User: The target is a DUF4926 domain-containing protein from Cyanobacteriota: MSQIKEYDVVALTENVQAIHKETGQPILLQRGQVGTVVMVFDREAFLIDFSDSKGTTYAMETLPASKLMHLIYEPTEYAK

The starting nanobody, numbered sequentially along its chain: EVQLVESGGGLVQAGGSLRLSCAASGFTISNSDLDWYRQAPGKQRVVVASILLGGITGYSNSVKGRFTISRDNAKNTVYLQMNSLKPEDTAVYYCAAKDKATIDLVPQYWGQGTQVTVSS

Backbone model:
């Protein structure tokens, strides 16, 4: 439950400099920027897909858990 | 000029195996993060396997245990070994690379793709 896993929705906890996937130009991903986990590399790193409202990926970044906040939509039934 | 060329795709029956190759030129893969993506008809291109600089590998849950990514730095080539193939693995497979040899941000490079078709 506390582990970030494939297809979790996450937000950045800090700004991250990235490269726009299509233009190749630098972009700044901001604290609060939302992405989806598409691959887990152990518990230390995650590949995050940052997509626009049409579902088009504009950035793909490998980021440590310390820069990510797991977003929770459903209440946790057993946590407390 | 940076170039990635995939090969090894084809038609295979379910349960079969294929090995894809992606030959790189214009840069050295030993300093790169390397990925395999696939795109099924009518769907978005999605990552299925990745090998990071330093050798850490990752797989999407849909292929974990069946696919293996590897690199051969001497041949400047990355591979995807695909075992226990299923019809849902049917897609165009692309390799992609980010060269990490510099501090500067570098765009992701893409191959042209190779078709894999798994018949039931």
């Amino acid at each position: 439950m506390s582990q970030i896993k494939e297809y979790d929705v996450v937000a950045l906890t800090e700004n991250v400099q990235a490269i726009h996937k299509e233009t190749g130009q630098p972009i700044l991903l901001q604290r609060g920027q939302v992405g989806t986990v598409v691959m887990v590399f152990d518990r230390e790193a995650f590949l995050i897909d940052f997509s626009d409202s049409k579902g088009t990926t504009y950035a793909m970044e490998t980021l440590p858990a310390s820069k990510l906040m797991h977003l929770i939509y459903e209440p946790t039934e057993y946590a407390k | 000029e940076v170039q990635l060329v995939e090969s090894g795709g084809g038609l295979v029956q379910a349960g079969g195996s294929l090995r894809l190759s992606c030959a790189a030129s214009g840069f050295t893969i030993s300093n790169s993060d390397l990925d395999w993506y696939r795109q099924a008809p009518g769907k978005q291109r999605v990552v299925v396997a990745s090998i990071l600089l330093g050798g850490i590998t990752g797989y999407s849950n849909s292929v974990k245990g069946r696919f293996t990514i590897s690199r051969d730095n001497a041949k400047n080539t990355v591979y995807l070994q695909m075992n226990s193939l299923k019809p849902e693995d049917t897609a165009v497979y692309y390799c992609a690379a980010k060269d990490k040899a510099t501090i500067d941000l570098v765009p992701q490079y893409w191959g042209q793709g190779t078709q894999v078709t798994v018949s039931s």

Expert: All structures and binding effects here are predictions from modelled interfaces, not measurements.

User: The nanobody's Y59, in CDR2, grazes target E6 and M39. Is the Y59M design predicted to lose affinity?

Expert: No, predicted affinity is preserved. Methionine only brushes the same residues and target V40, apparently adding little. The starting sequence remains the template, the best design so far.

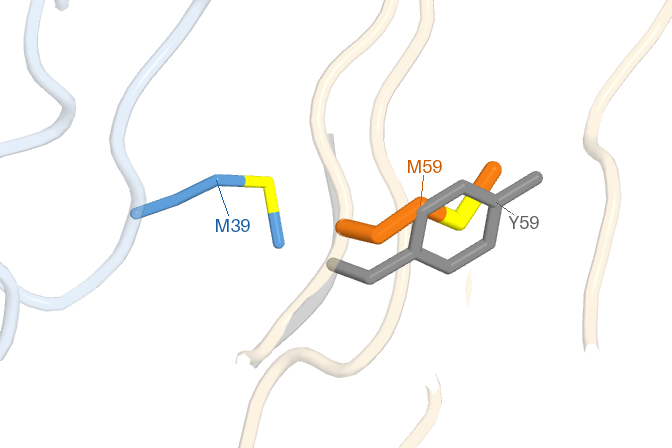
Y59M near target M39, with the old side chain gray, the new one orange and target residues blue. Throughout, dashed lines are the polar contacts of just the one model drawn; the discussion ignores those that don't recur across predictions.

User: S50 rests against target F41, and V106 grazes target I19. Is predicted binding lost with S50D/V106E?

Expert: Yes, predicted binding declines. No reliable pose emerges, but placing charges beside these hydrophobic residues may be costly.

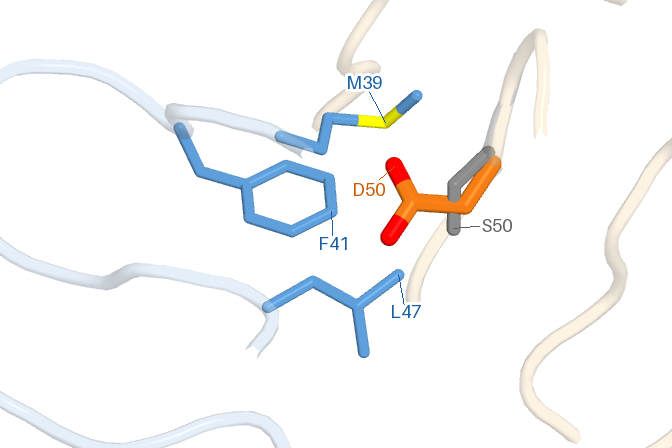
S50D overlaid on the template's pose, with target M39, F41 and L47.

User: L52 contacts target F41, G58 skims target M39 through F41, T102 has no steady partner, and L105 meets target Q17 and I19. With L52R/G58M/T102Y/L105E, is modelled binding tightened or loosened?

Expert: Greatly loosened, by the look of the prediction, with no dependable pose. Swapping two contacting leucines for charged residues could be responsible, though no mutation is isolated.

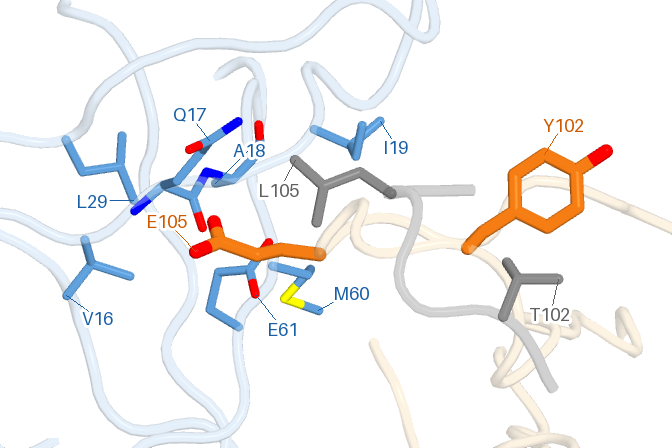
L105E and T102Y on the template's pose, near target Q17, I19 and M60.

User: Y59 lies loosely by target E6 and M39, and L105 against target Q17 and I19. Does Y59R/L105Y lose predicted affinity?

Expert: No, it is predicted to gain affinity and becomes the template. R59 forms a salt bridge with target D42, and Y105 rests on target G24. Neighboring V106 now nestles against target I19 and makes a backbone hydrogen bond with target G24. Charge pairing, a better seated CDR3, or both could explain the gain.

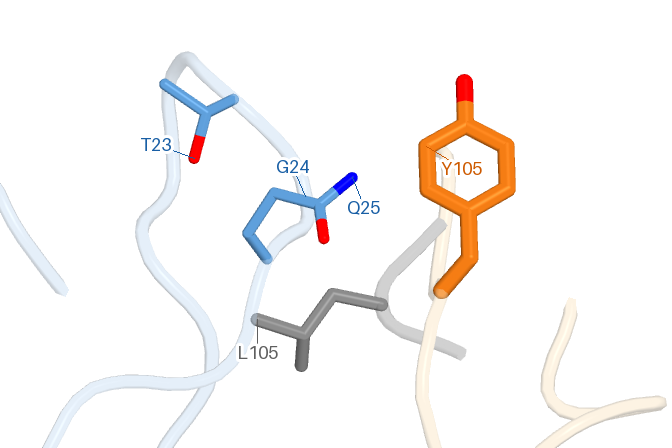
L105Y by target T23, G24 and Q25, with the old binder overlaid on the new pose.

User: I56 contacts target F41 and D42, R59 pairs with that aspartate, D104 skims target G24 through P26, and Y105 covers target G24. Is predicted binding lost with I56T/R59Y/D104G/Y105E?

Expert: Yes, it is expected to decline. The pose shifts, bringing E105 against target L47 and M60 through T62. Target D42 loses its salt bridge and its hydrogen bonds with nanobody T57, which the new contacts seemingly cannot offset.

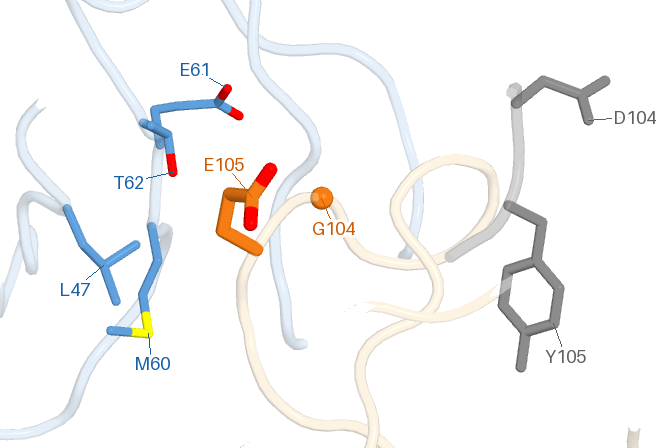
Y105E and D104G by target L47, M60, E61 and T62, with the old binder on the new pose.

User: G58 sits lightly along target M39 through F41, beside R59's salt bridge. Does G58Q/R59S tighten or loosen modelled binding?

Expert: It loosens sharply in the prediction, and the pose is uncertain. Serine cannot supply the charge that pairs with target D42, and glutamine may crowd a space that suits glycine.

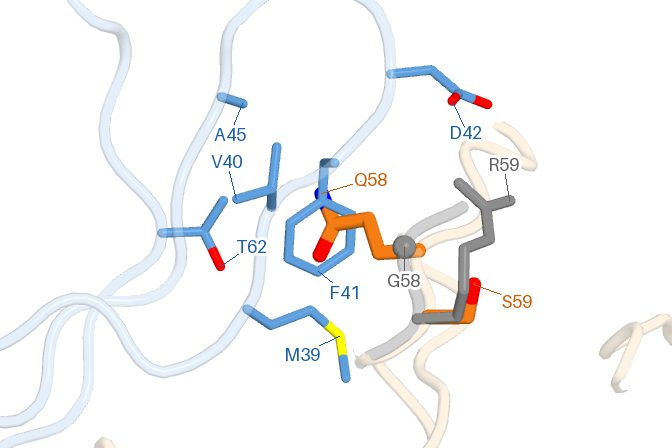
G58Q/R59S on the template's pose, with target M39 through D42.

User: R59G/Y105F changes the residues contacting target D42 and G24. Is it expected to lose affinity?

Expert: Yes, much predicted affinity is lost, and no convincing pose remains. Phenylalanine keeps the aromatic ring, so arginine's removal is the likelier cause, though the two are not separated.

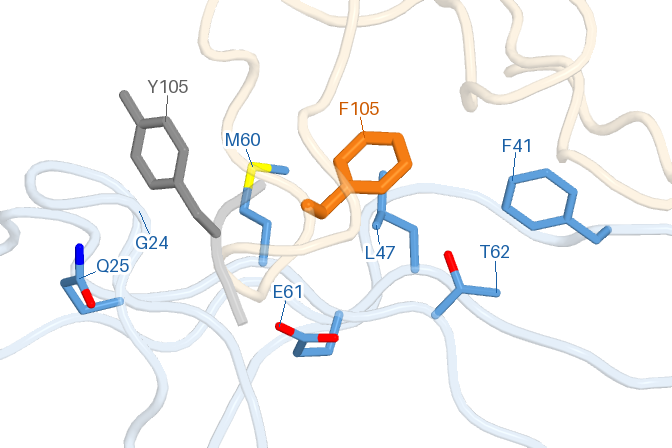
Y105F on the template's pose, with target residues including G24 and Q25.

User: I56 leans on target F41 and D42. Is predicted binding lost with I56N?

Expert: No, predicted binding improves, making this the template. N56 sits against target F41 and R43 and hydrogen-bonds to the backbone of target D42 and R43. Its amide probably suits this loop's polar backbone, which isoleucine cannot bond with. Nanobody G54 also bonds to target R43 and L52 reaches target T62, although V106 loses its backbone bond.

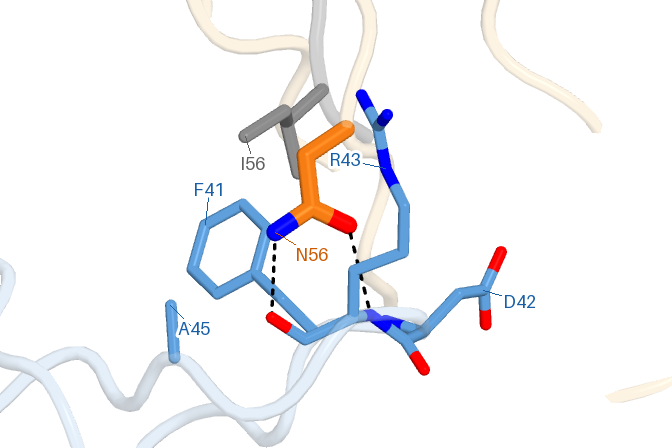
I56N with target F41, D42, R43 and A45.

User: S50 touches target M39 and F41, G55 grazes target R43, and T57 and R59 both engage target D42. With S50Y/G55E/T57H/R59L, is modelled binding tighter or looser?

Expert: Far looser, the prediction suggests. Without a trustworthy pose the cause is unclear, but leucine forfeits the salt bridge and tyrosine may be too bulky at 50.

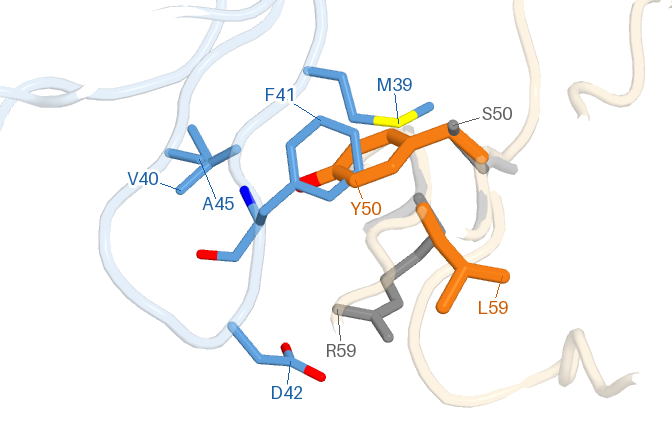
S50Y and R59L on the template's pose, with target M39 through D42.

User: T57 hydrogen-bonds to target D42 through both backbone and side chain, while T28, L34 and T102 lack steady target contacts. Does T28S/L34M/T57R/T102N lose predicted affinity?

Expert: No, predicted affinity rises, and all four mutations enter the template. R57 keeps only the backbone bond, the other three still have no steady partner, and V106 regains its bond with target G24. Extra positive charge near target D42 might help, but the contacts do not clearly explain the gain.

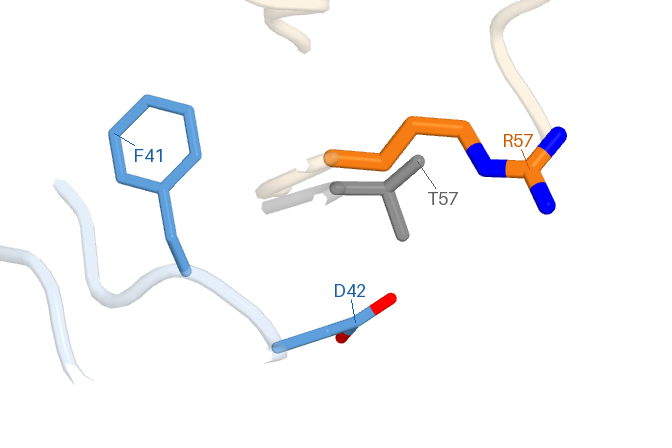
T57R with target F41 and D42.

User: L52 lies against target F41 and T62. Is predicted binding lost with L52N?

Expert: Yes, predicted binding falls steeply. N52 only brushes target F41, and hydrogen bonds to target R43 and M60 disappear, though one forms with target V40. A polar amide probably cannot replace leucine's hydrophobic fit.

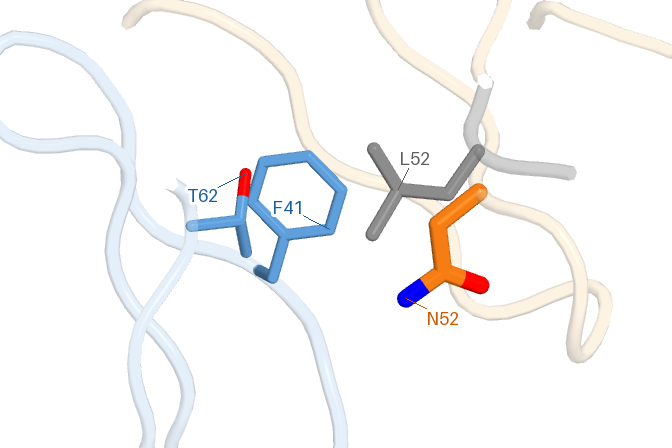
L52N with target F41 and T62.

User: N56 bonds to the backbone of target D42 and R43. With N56V, is modelled binding tightened or loosened?

Expert: Greatly loosened, going by the prediction. Valine contacts target F41 and D42, but its side chain cannot hydrogen-bond, and G54's bond to target R43 goes too. Packing alone appears to be a poor substitute here.

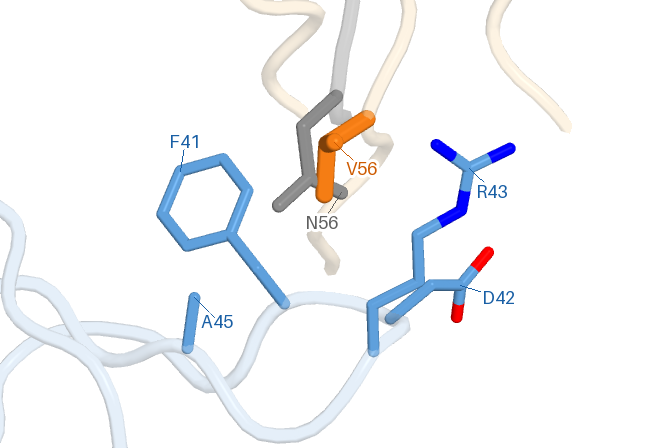
N56V with target F41, D42, R43 and A45.

User: V106 touches target I19 and bonds to the backbone of target G24. Is V106W predicted to lose affinity?

Expert: Yes, some predicted affinity is lost. Tryptophan settles instead on the target's K21, T57 and M60. CDR3 rearranges, with Y105 leaving target G24 and K98 losing its bond to target M60. The large ring likely cannot fit where valine sits.

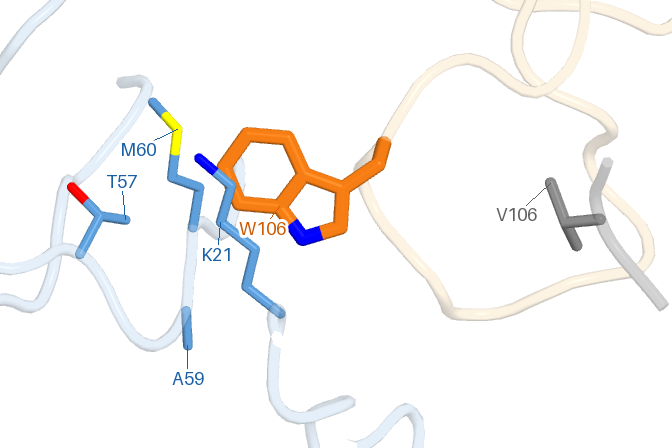
V106W by target K21, T57, A59 and M60, with the old binder on the new pose.

User: N56, R57 and R59 all engage target D42, and Y105 meets target G24. Is predicted binding lost with N56T/R57T/R59Y/Y105E?

Expert: Yes, the predicted decline is large. T56 still contacts target F41, but T57 and Y59 merely skim the surface and E105 finds no steady partner. Losing the polar network around target D42 and R43 is a plausible cause.

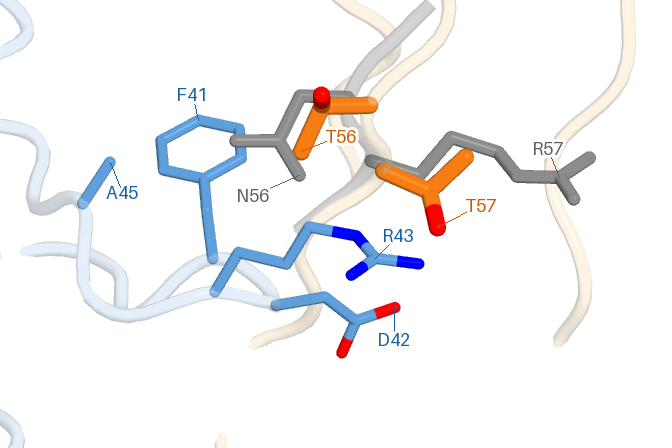
N56T and R57T with target F41, D42, R43 and A45.

User: L52G removes the side chain lying against target F41 and T62. Is modelled binding tightened or loosened?

Expert: Much loosened in the prediction, with no reliable pose. Together with L52N, this suggests the position needs hydrophobic bulk.

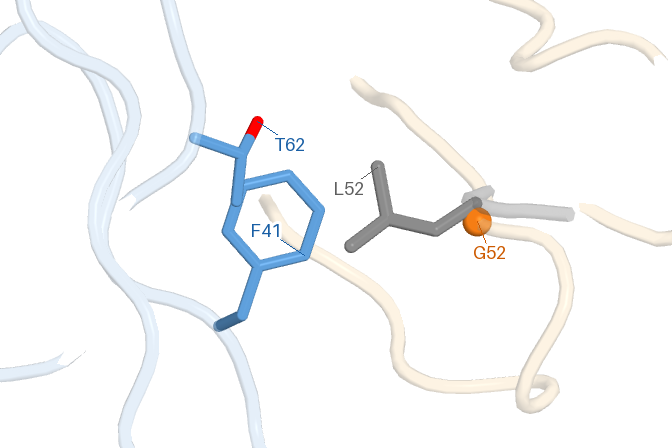
L52G on the template's pose, with target F41 and T62.

User: R57 meets target D42 through its backbone, and R59 through its charge. Does R57T/R59Y lose predicted affinity?

Expert: Yes, predicted affinity drops sharply, and the pose is unresolved. Threonine makes the same backbone bond in earlier templates, so losing R59's salt bridge seems the likelier cause, though both mutations may matter.

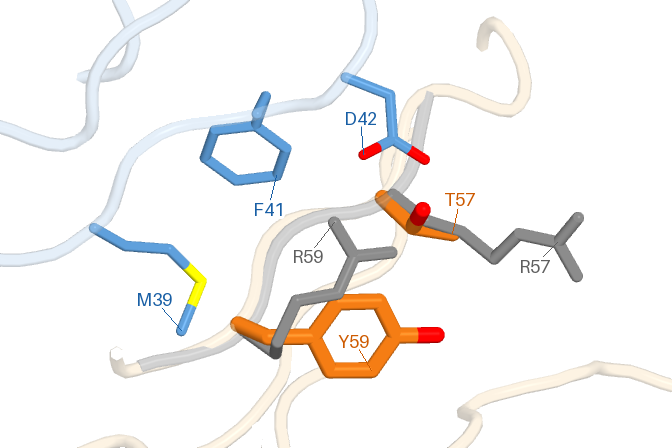
R57T/R59Y on the template's pose, with target M39, F41 and D42.

User: Which design is best overall, and what does this target want?

Expert: The template carrying T28S/L34M/I56N/T57R/Y59R/T102N/L105Y is predicted to bind far better than the start: EVQLVESGGGLVQAGGSLRLSCAASGFSISNSDMDWYRQAPGKQRVVVASILLGGNRGRSNSVKGRFTISRDNAKNTVYLQMNSLKPEDTAVYYCAAKDKANIDYVPQYWGQGTQVTVSS

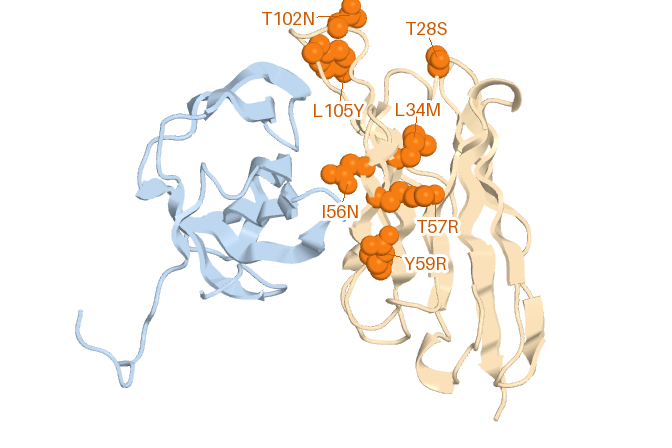
The final complex, with the target pale blue, the nanobody pale orange and side chains changed from the start as orange spheres.

The predictions favor a CDR2 that combines hydrophobic packing on target F41 with polar bonds to target D42 and R43. Single mutations give the clearest support to leucine at nanobody position 52 and asparagine at 56. Combined mutations point to arginine at 59 for the salt bridge, alongside a backbone bond from 57. In CDR3, they favor a compact valine at 106 against target I19 and, less certainly, tyrosine at 105 over target G24. Nanobody V47, N61, K98 and Q108 contact target M39, E6, M60 and K21, respectively, but are untested.

The predictions disfavor a polar or absent side chain at 52, a purely hydrophobic one at 56 and a bulky ring at 106. More tentatively, they argue against removing the charge at 59, enlarging 50 or 58, or placing acidic residues at 50, 105 or 106.